Our target is the small subunit of 3-isopropylmalate dehydratase, an enzyme of leucine biosynthesis. The site is a patch of beta strands and nearby loops, where hydrophobic side chains lie among polar and charged ones.

Here is the target's sequence: MEALSQIEGRAIPYGAKNVDTDVIVPAHWLKTITREGLGRGAFETLREVPDNIFDSEEFAGAPILIAGDNFGCGSSREHAAWALLDLGIRAVIAPSFSDIFSSNAFKNGIVTVVLSQYEVDRLMEVAQSDPIAVDLETQTVVTPFQDRFPFEIDPFRKHCLLNGLDEVGLTLTRDAAIADYESRQKTQTPWLTTGTERAA

And here is the starting binder, a nanobody of 119 residues: QVQLQESGGGLVQAGGSLRLSCAASGYPFSNLIMGWYRQAPGKEREFVAAITFVSLTGYADSVKGRFTISRDNAKNTVYLQMNSLKPEDTAVYYCAADPIDEPPGYRYWGQGTQVTVSS

Co-folded model of the target and the binder:
Amino acid sequence: MEALSQIEGRAIPYGAKNVDTDVIVPAHWLKTITREGLGRGAFETLREVPDNIFDSEEFAGAPILIAGDNFGCGSSREHAAWALLDLGIRAVIAPSFSDIFSSNAFKNGIVTVVLSQYEVDRLMEVAQSDPIAVDLETQTVVTPFQDRFPFEIDPFRKHCLLNGLDEVGLTLTRDAAIADYESRQKTQTPWLTTGTERAA
Amino acid sequence: QVQLQESGGGLVQAGGSLRLSCAASGYPFSNLIMGWYRQAPGKEREFVAAITFVSLTGYADSVKGRFTISRDNAKNTVYLQMNSLKPEDTAVYYCAADPIDEPPGYRYWGQGTQVTVSS
């Protein structure tokens, strides 16, 4: 996957709660052999409505999606993450995500950003007319208007996103990360190293 | 402590252009959010433009399409290119800085530079 440190552009102010994976990509798209073109299926049912936000020229190619609570709920298949990625989405901001969707998004280089409902509402307001940014280095969502909202991200996921590591590459580097952790333990808390379980 | 120094103000005829500069020191410039504000006589200071540490930009409605904010991190400088100037753009222009590791808000201000647009 491509390395990602900053995601800047327009954010689609969608805001809907309880968006399940069938809303993100309808089931008939799950039979596709390739992930190329899945973005045409992204939010297909919603895009049948005239003047829908996903077909808006204003948000064409927008790299950020703002959603409501519990995004990616229901039957979570990796096709939803593929559809979002093919649509051009690199970050989703919401008050919460299903765990399975969050994992699938990460595997595909999409940042899931958890902010409070208050912060999401403010971003929804700014996104109507202005771009926003998600900065992985500082773990902050910023607007041009002095908003900056810190977010938490698993340090391992942050490392992988910043360096463009995929799931296969992660397996090979995991042993290196464990060795580095154990080395730091020996220098900082040497009395704790005697209990380390050995791999068979 | 962030220190800011504006330059580039002056007198210009309506329809003309000016470029303001603001040099910053005392803090890693790449971690500053930079803004331009202006204050006309007898009026409150008002927002003009801002540029974040990731170069995201925003503008007041009254200047969109005419003013452009930019930054040069190598020179620790933010710029305001002002085109199609109008008499109502006459004001003292202030540079402001908001360090990302401090609570949000413009705490550091320059001395200001006068821009006068004659009709």

Residues are numbered sequentially along each chain, with no antibody numbering scheme. However believable they seem, the structures and binding effects that follow were all computed, and none was measured.

In the starting model, the binder's CDR2 loop laid Phe53 against target Val142, Val54 against target Gln6 and Asp135, and Leu56 across a patch that included target Pro131, Ile132 and Pro144. CDR3 gathered around target Arg148, with a salt bridge from Asp98, backbone hydrogen bonds from Pro99 and Glu102, and packing from Pro104. In the framework, Phe47 met target Phe145, and Lys64 paired with target Asp130. Each variant was made from the best design up to that point, which I'll call the parent.

Let's begin with S55T, in CDR2, which scored below the starting design. Binder Ser55 had only grazed target Glu8, and with threonine there the complex could not be modelled with confidence. Threonine keeps the hydroxyl but adds a methyl group near the backbone, which the loop may have accommodated poorly.

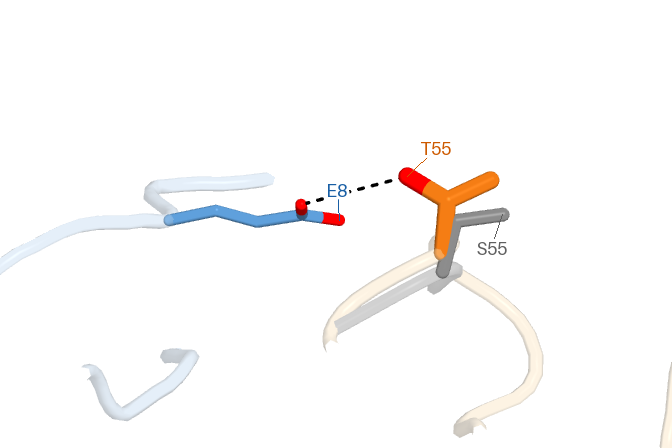
S55T beside target Glu8, with the old side chain in gray, the new one in orange and the target's residues in blue. In every panel, a dashed line is a polar contact in that particular model; the description keeps to bonds found in a majority of the models.

F53Y, also in CDR2, scored above the parent. Phenylalanine had rested on target Val142, whereas tyrosine hydrogen-bonded to target Asp135 and Thr138 and packed against that aspartate. The likely explanation is that the ring lay where a hydrophobic surface met polar groups, so an added hydroxyl found partners within reach. This variant became the parent.

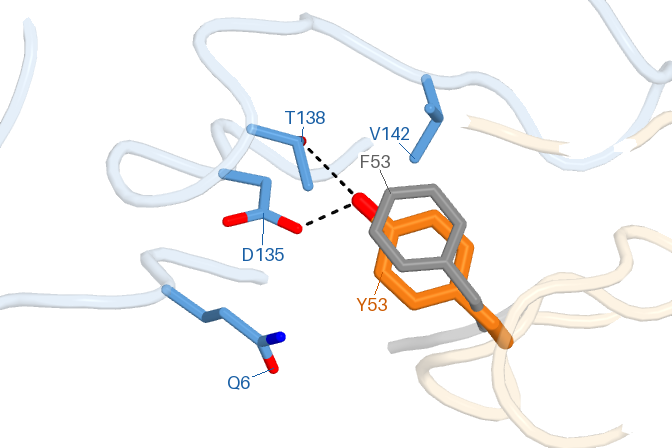
F53Y with target Gln6, Asp135, Thr138 and Val142.

Combining G35S in CDR1 with G58A in CDR2 gave a variant far inferior by the score. Binder Gly35 had lightly touched target Gln146, and binder Gly58 had brushed target Pro144 and Phe145. Afterward, no reliable binding arrangement emerged. Even a small side chain can crowd a glycine's space or strain its backbone, but we can't tell which edit was responsible.

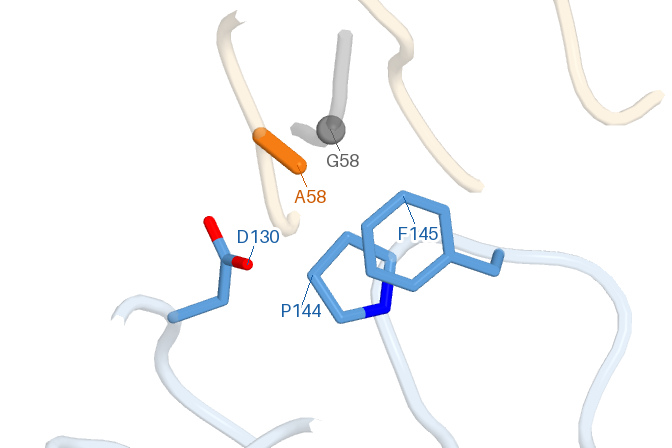
G58A with target Asp130, Pro144 and Phe145.

With V54R, the nanobody was expected to be a much weaker binder. This CDR2 valine had packed against target Gln6, and the arginine variant could not be placed with any certainty. Target Glu8 nearby might seem to invite a positive charge, but a long, flexible side chain was perhaps a poor substitute for compact packing.

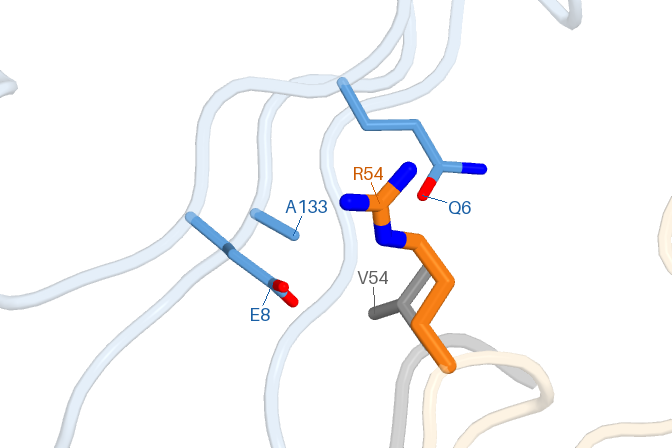
V54R laid onto the parent's pose, with target Gln6, Glu8 and Ala133.

Next came G58Y together with R107P, and the pair scored far below the parent. Binder Gly58 had skimmed target Pro144 and Phe145, while Arg107 in CDR3 had only just reached target Gln146. The variant yielded no trustworthy complex. The tyrosine may have crowded the target's loop, the proline may have bent CDR3, or both.

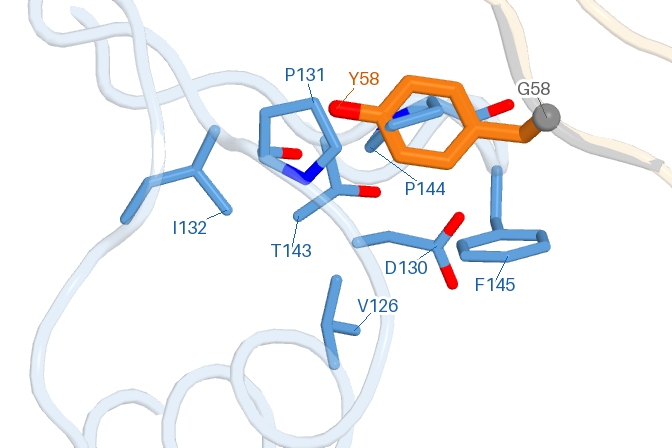
G58Y superimposed on the parent's pose, near target Asp130, Pro131, Pro144 and Phe145.

By the score, L56S was far inferior. In the parent, this CDR2 leucine lay against target Pro131, Ile132 and Ala133, a largely nonpolar surface. Serine is short and polar, so it presumably could not replace that packing, and the binder's position became uncertain.

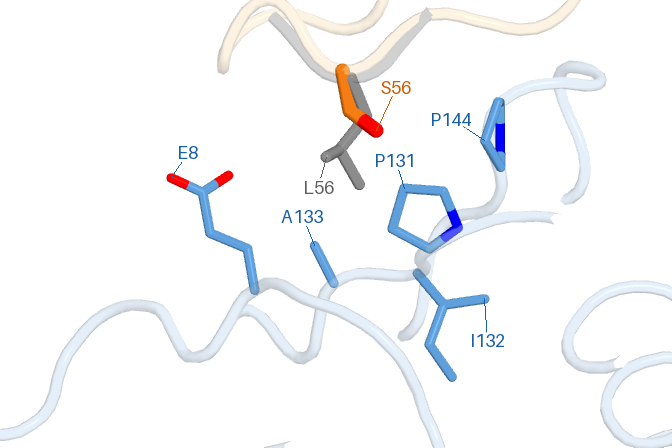
L56S placed on the parent's pose, with target Pro131, Ile132 and Ala133.

G58Y appeared again, now with D98E in CDR3, and this variant scored far below the parent. Binder Asp98 had been hydrogen-bonded to target Gln146 in the parent's model, with binder Gly58 just touching target Pro144 and Phe145. No dependable pose remained. Glutamate keeps the charge but extends it by a carbon, which could disturb that bond, although the tyrosine alone might account for the result.

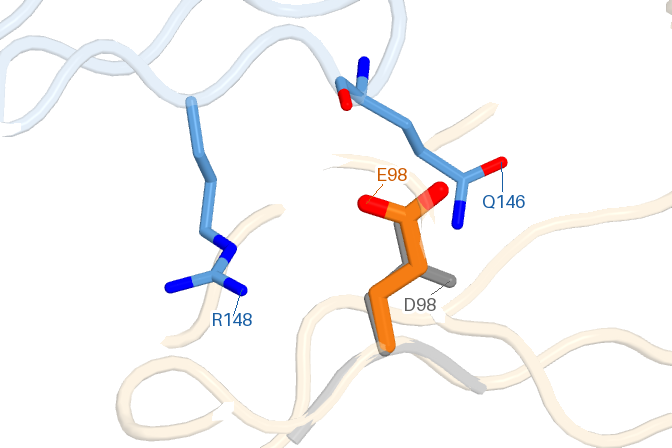
D98E overlaid on the parent's pose, with target Gln146 and Arg148.

The CDR3 edit P104G was expected to make a much weaker binder. The proline had made only glancing contact with target Arg148 and Pro150, which hardly explains why the variant lacked a convincing pose. One possibility is that proline's rigid ring held the loop in shape, and glycine left it too free.

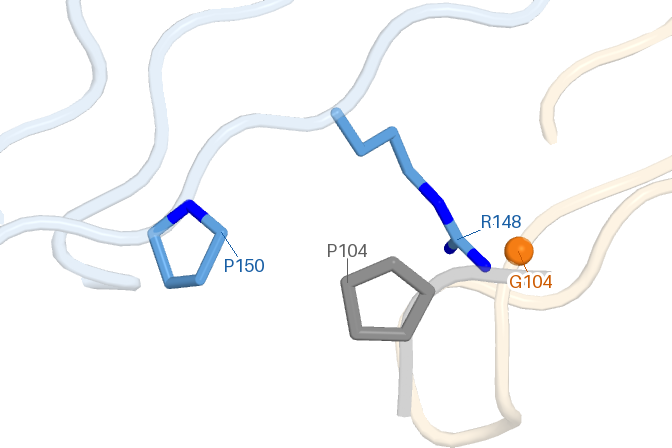
P104G with target Arg148 and Pro150.

Back in CDR2, T52L scored far below the parent. Threonine had sat at the very edge of contact with target Val142, Thr143 and Pro144, and with leucine the model found no clear fit. Light contact need not mean spare room: the larger side chain may have been crowded, or the loop may have missed the hydroxyl.

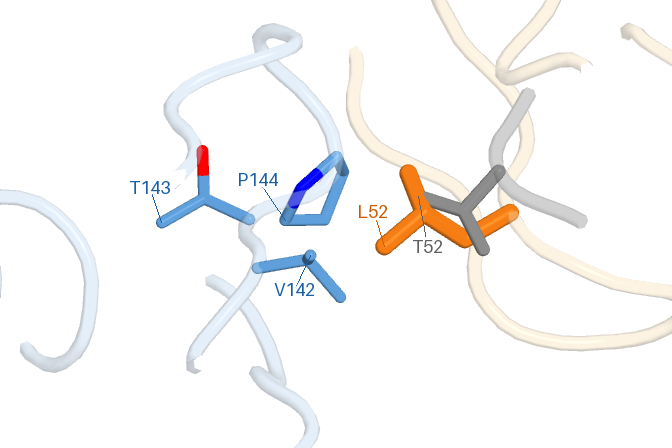
T52L facing target Val142, Thr143 and Pro144.

G58K, made on its own, was far inferior by the score. The glycine's slight contact with target Pro144 and Phe145 gave way to an unresolved binding mode. Here an edit at binder position 58 was enough by itself to do the damage. Lysine could in principle pair with target Asp130, but there was probably too little space for it.

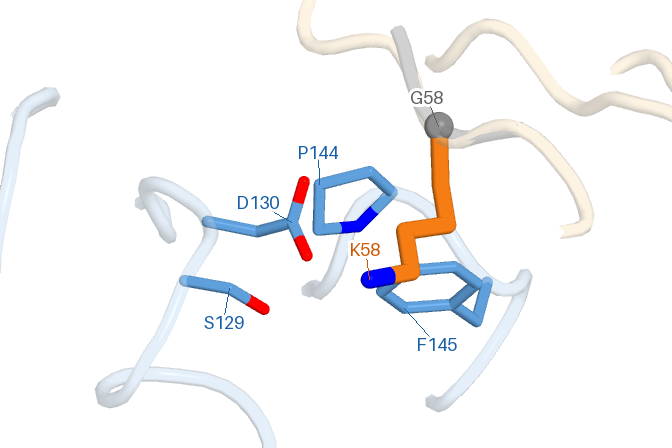
G58K laid onto the parent's pose, with target Ser129, Asp130, Pro144 and Phe145.

The L56F variant was expected to be a weaker binder than the parent. It had no well-defined pose to replace the leucine's fit against target Pro131, Ile132 and Ala133. Notice that the loss was smaller than with serine, which suggests that staying hydrophobic helped, but that a flat ring matched this surface less well than leucine's branched shape.

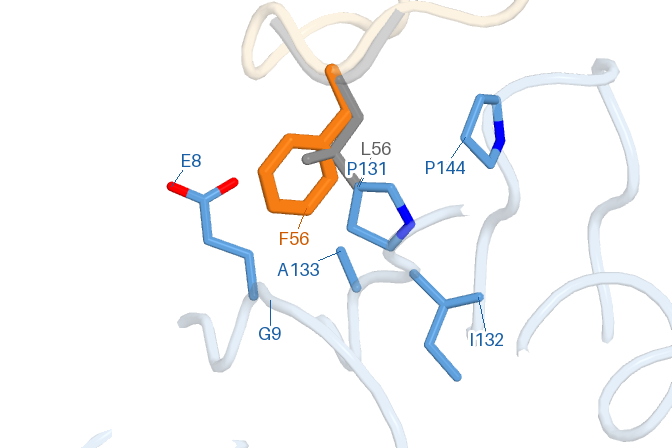
L56F superimposed on the parent's pose, near target Pro131, Ile132, Ala133 and Pro144.

G58W scored far below the parent. The largest amino acid replaced the smallest beside target Pro144 and Phe145, and no credible complex resulted. Tryptophan and lysine differ greatly in chemistry, so their shared outcome points toward bulk, or the loss of glycine's backbone freedom.

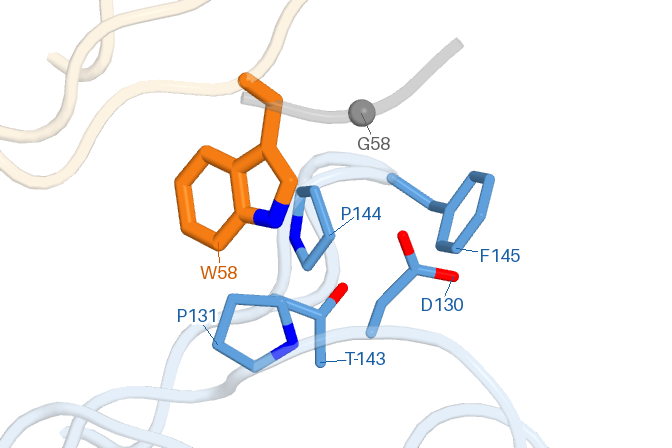
G58W with target Asp130, Pro131, Thr143, Pro144 and Phe145.

In CDR1, I33M was superior by the score. Isoleucine had leaned on target Gln146 and Arg148, while methionine packed against target Val142. Its unbranched, flexible chain may have reached that nonpolar partner more comfortably. The parent now carried Met33 along with Tyr53.

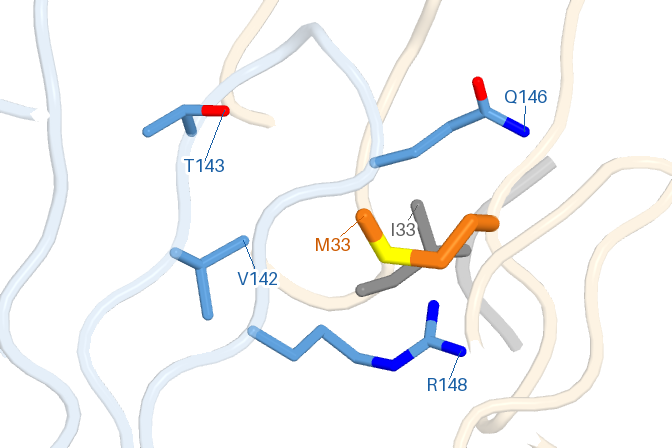
I33M with target Val142, Thr143, Gln146 and Arg148.

M33N and I100R came together, and the variant scored far above the parent. Binder Met33 had packed on target Val142, and Ile100 in CDR3 on target Arg148. In their place, Asn33 merely brushed target Arg148, and Arg100 lightly touched target Thr138 and Arg148. Direct packing therefore decreased, and the contacts don't explain the gain. Polar side chains may have suited these surroundings, but this comparison couldn't divide the credit. Both edits were carried forward.

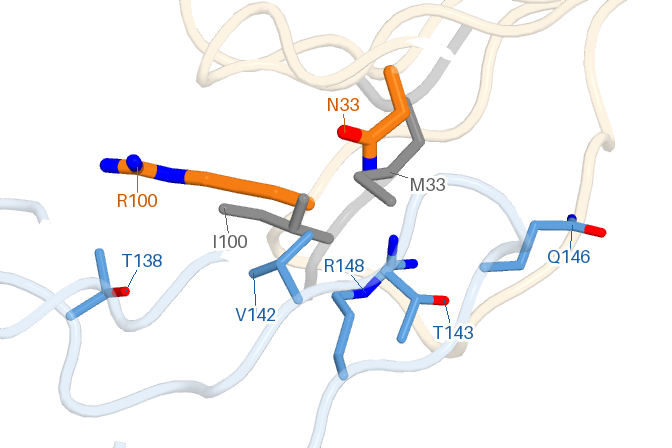
M33N and I100R with target Thr138, Val142, Gln146 and Arg148.

Against that new parent, T52F was expected to be a much weaker binder. Binder Thr52 was by now packed against target Val142, and phenylalanine left the binding geometry undetermined. As with leucine, a larger side chain without a hydroxyl seemed a poor match for this spot.

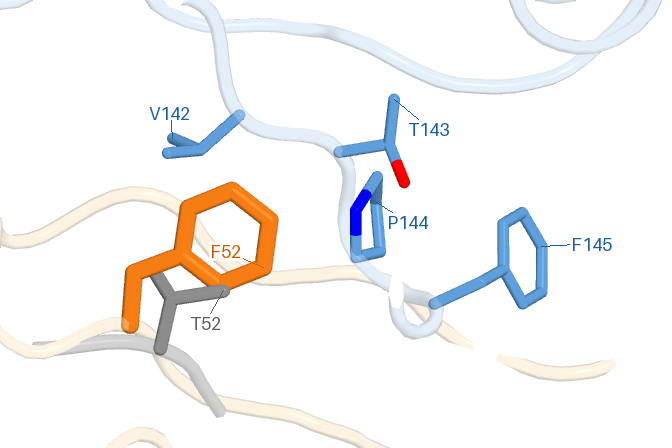
T52F with target Val142, Thr143, Pro144 and Phe145.

N33M, which restored the methionine while keeping binder Arg100, was far inferior by the score. Methionine packed against target Arg148, which asparagine had scarcely touched, but elsewhere binder Tyr53 lost its packing on target Asp135. This variant isolated position 33 and showed that asparagine mattered, at least alongside Arg100. Perhaps the longer side chain shifted the neighbouring loops, gaining local contact at the expense of a more useful fit.

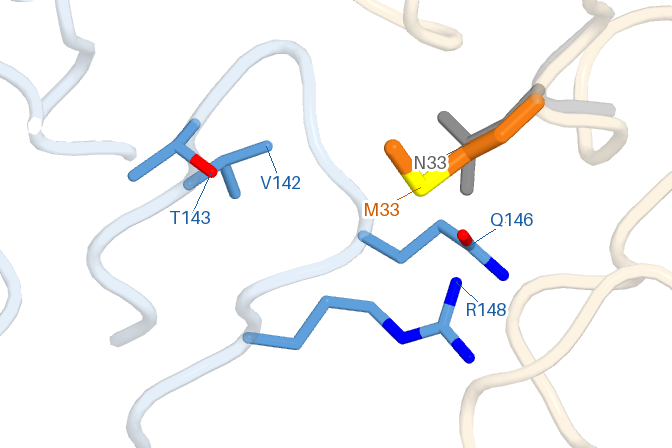
N33M with target Val142, Thr143, Gln146 and Arg148.

Pairing T57I in CDR2 with R100I in CDR3 gave a variant that scored below the parent. Binder Ile57 kept a faint contact with target Pro144 but no longer reached Pro131, and binder Ile100 still grazed target Arg148 but not Thr138. Once again, binder Tyr53 stopped packing on target Asp135. That indirect loss may have mattered, though it can't be assigned to either edit alone.

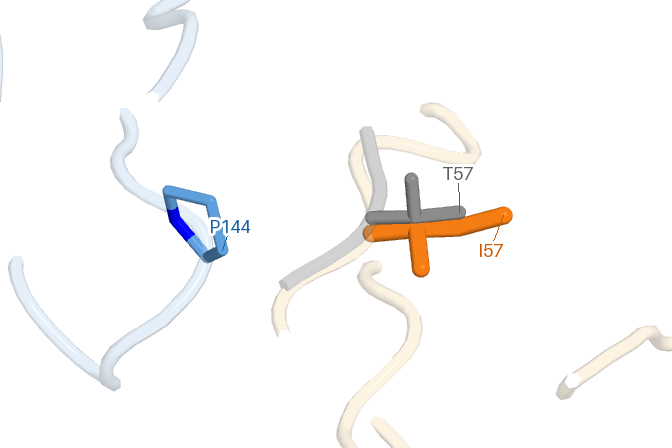
T57I beside target Pro144.

With G58F and Y106K, the design was expected to be a much weaker binder. Binder Gly58 had lain just within reach of target Asp130, Pro144 and Phe145, and Tyr106 in CDR3 had rested on target Gln146. The variant could not be positioned reliably. Trouble from a ring at position 58 would fit the earlier variants, but losing the tyrosine's packing may have contributed too.

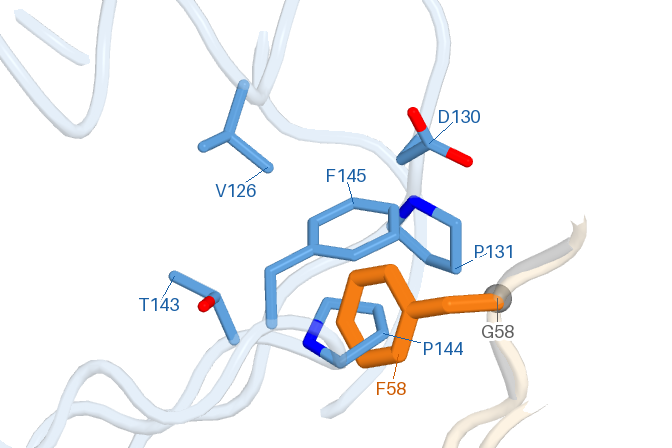
G58F overlaid on the parent's pose, near target Asp130, Pro131, Pro144 and Phe145.

So the best design overall was the variant that introduced M33N and I100R. It differed from the start by I33N, F53Y and I100R, and scored far above it, although its interface was predicted with only moderate confidence.

Here is its sequence: QVQLQESGGGLVQAGGSLRLSCAASGYPFSNLNMGWYRQAPGKEREFVAAITYVSLTGYADSVKGRFTISRDNAKNTVYLQMNSLKPEDTAVYYCAADPRDEPPGYRYWGQGTQVTVSS

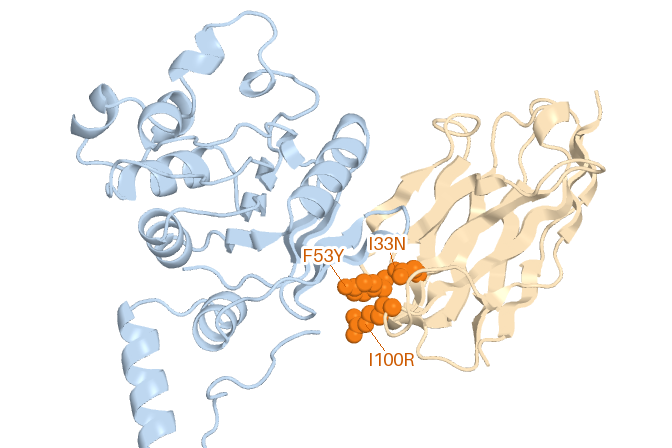
The whole final complex, with the target in pale blue, the binder in pale orange and the side chains that differ from the start as orange spheres.

What, then, does this target want from a binder? In CDR2, the predictions favored a tyrosine at 53, with its ring on target Val142 and its hydroxyl within reach of target Asp135 and Thr138. Around it they favored modest, well-fitted side chains: Thr52 on target Val142, Val54 on target Gln6, and Leu56 on the patch around target Pro131 and Ile132.

CDR3 carried the other side of the modelled interface. Asp98 formed a salt bridge and Glu102 a backbone hydrogen bond with target Arg148, while Pro104 and Tyr106 packed on target Gln146. Of those binder positions, only the proline was tested alone. Framework Phe47 rested on target Phe145 and was never varied. At binder position 33, the predictions preferred a small, polar asparagine in the company of Arg100, whose own contribution remained less clear.

As for what to avoid in the binder, the predictions went against bulky replacements for Gly58 or Thr52, arginine at 54, threonine at 55, serine or phenylalanine at 56, and glycine at 104. They favored keeping the close-fitting positions compact and offering a polar group where the target had partners ready for it.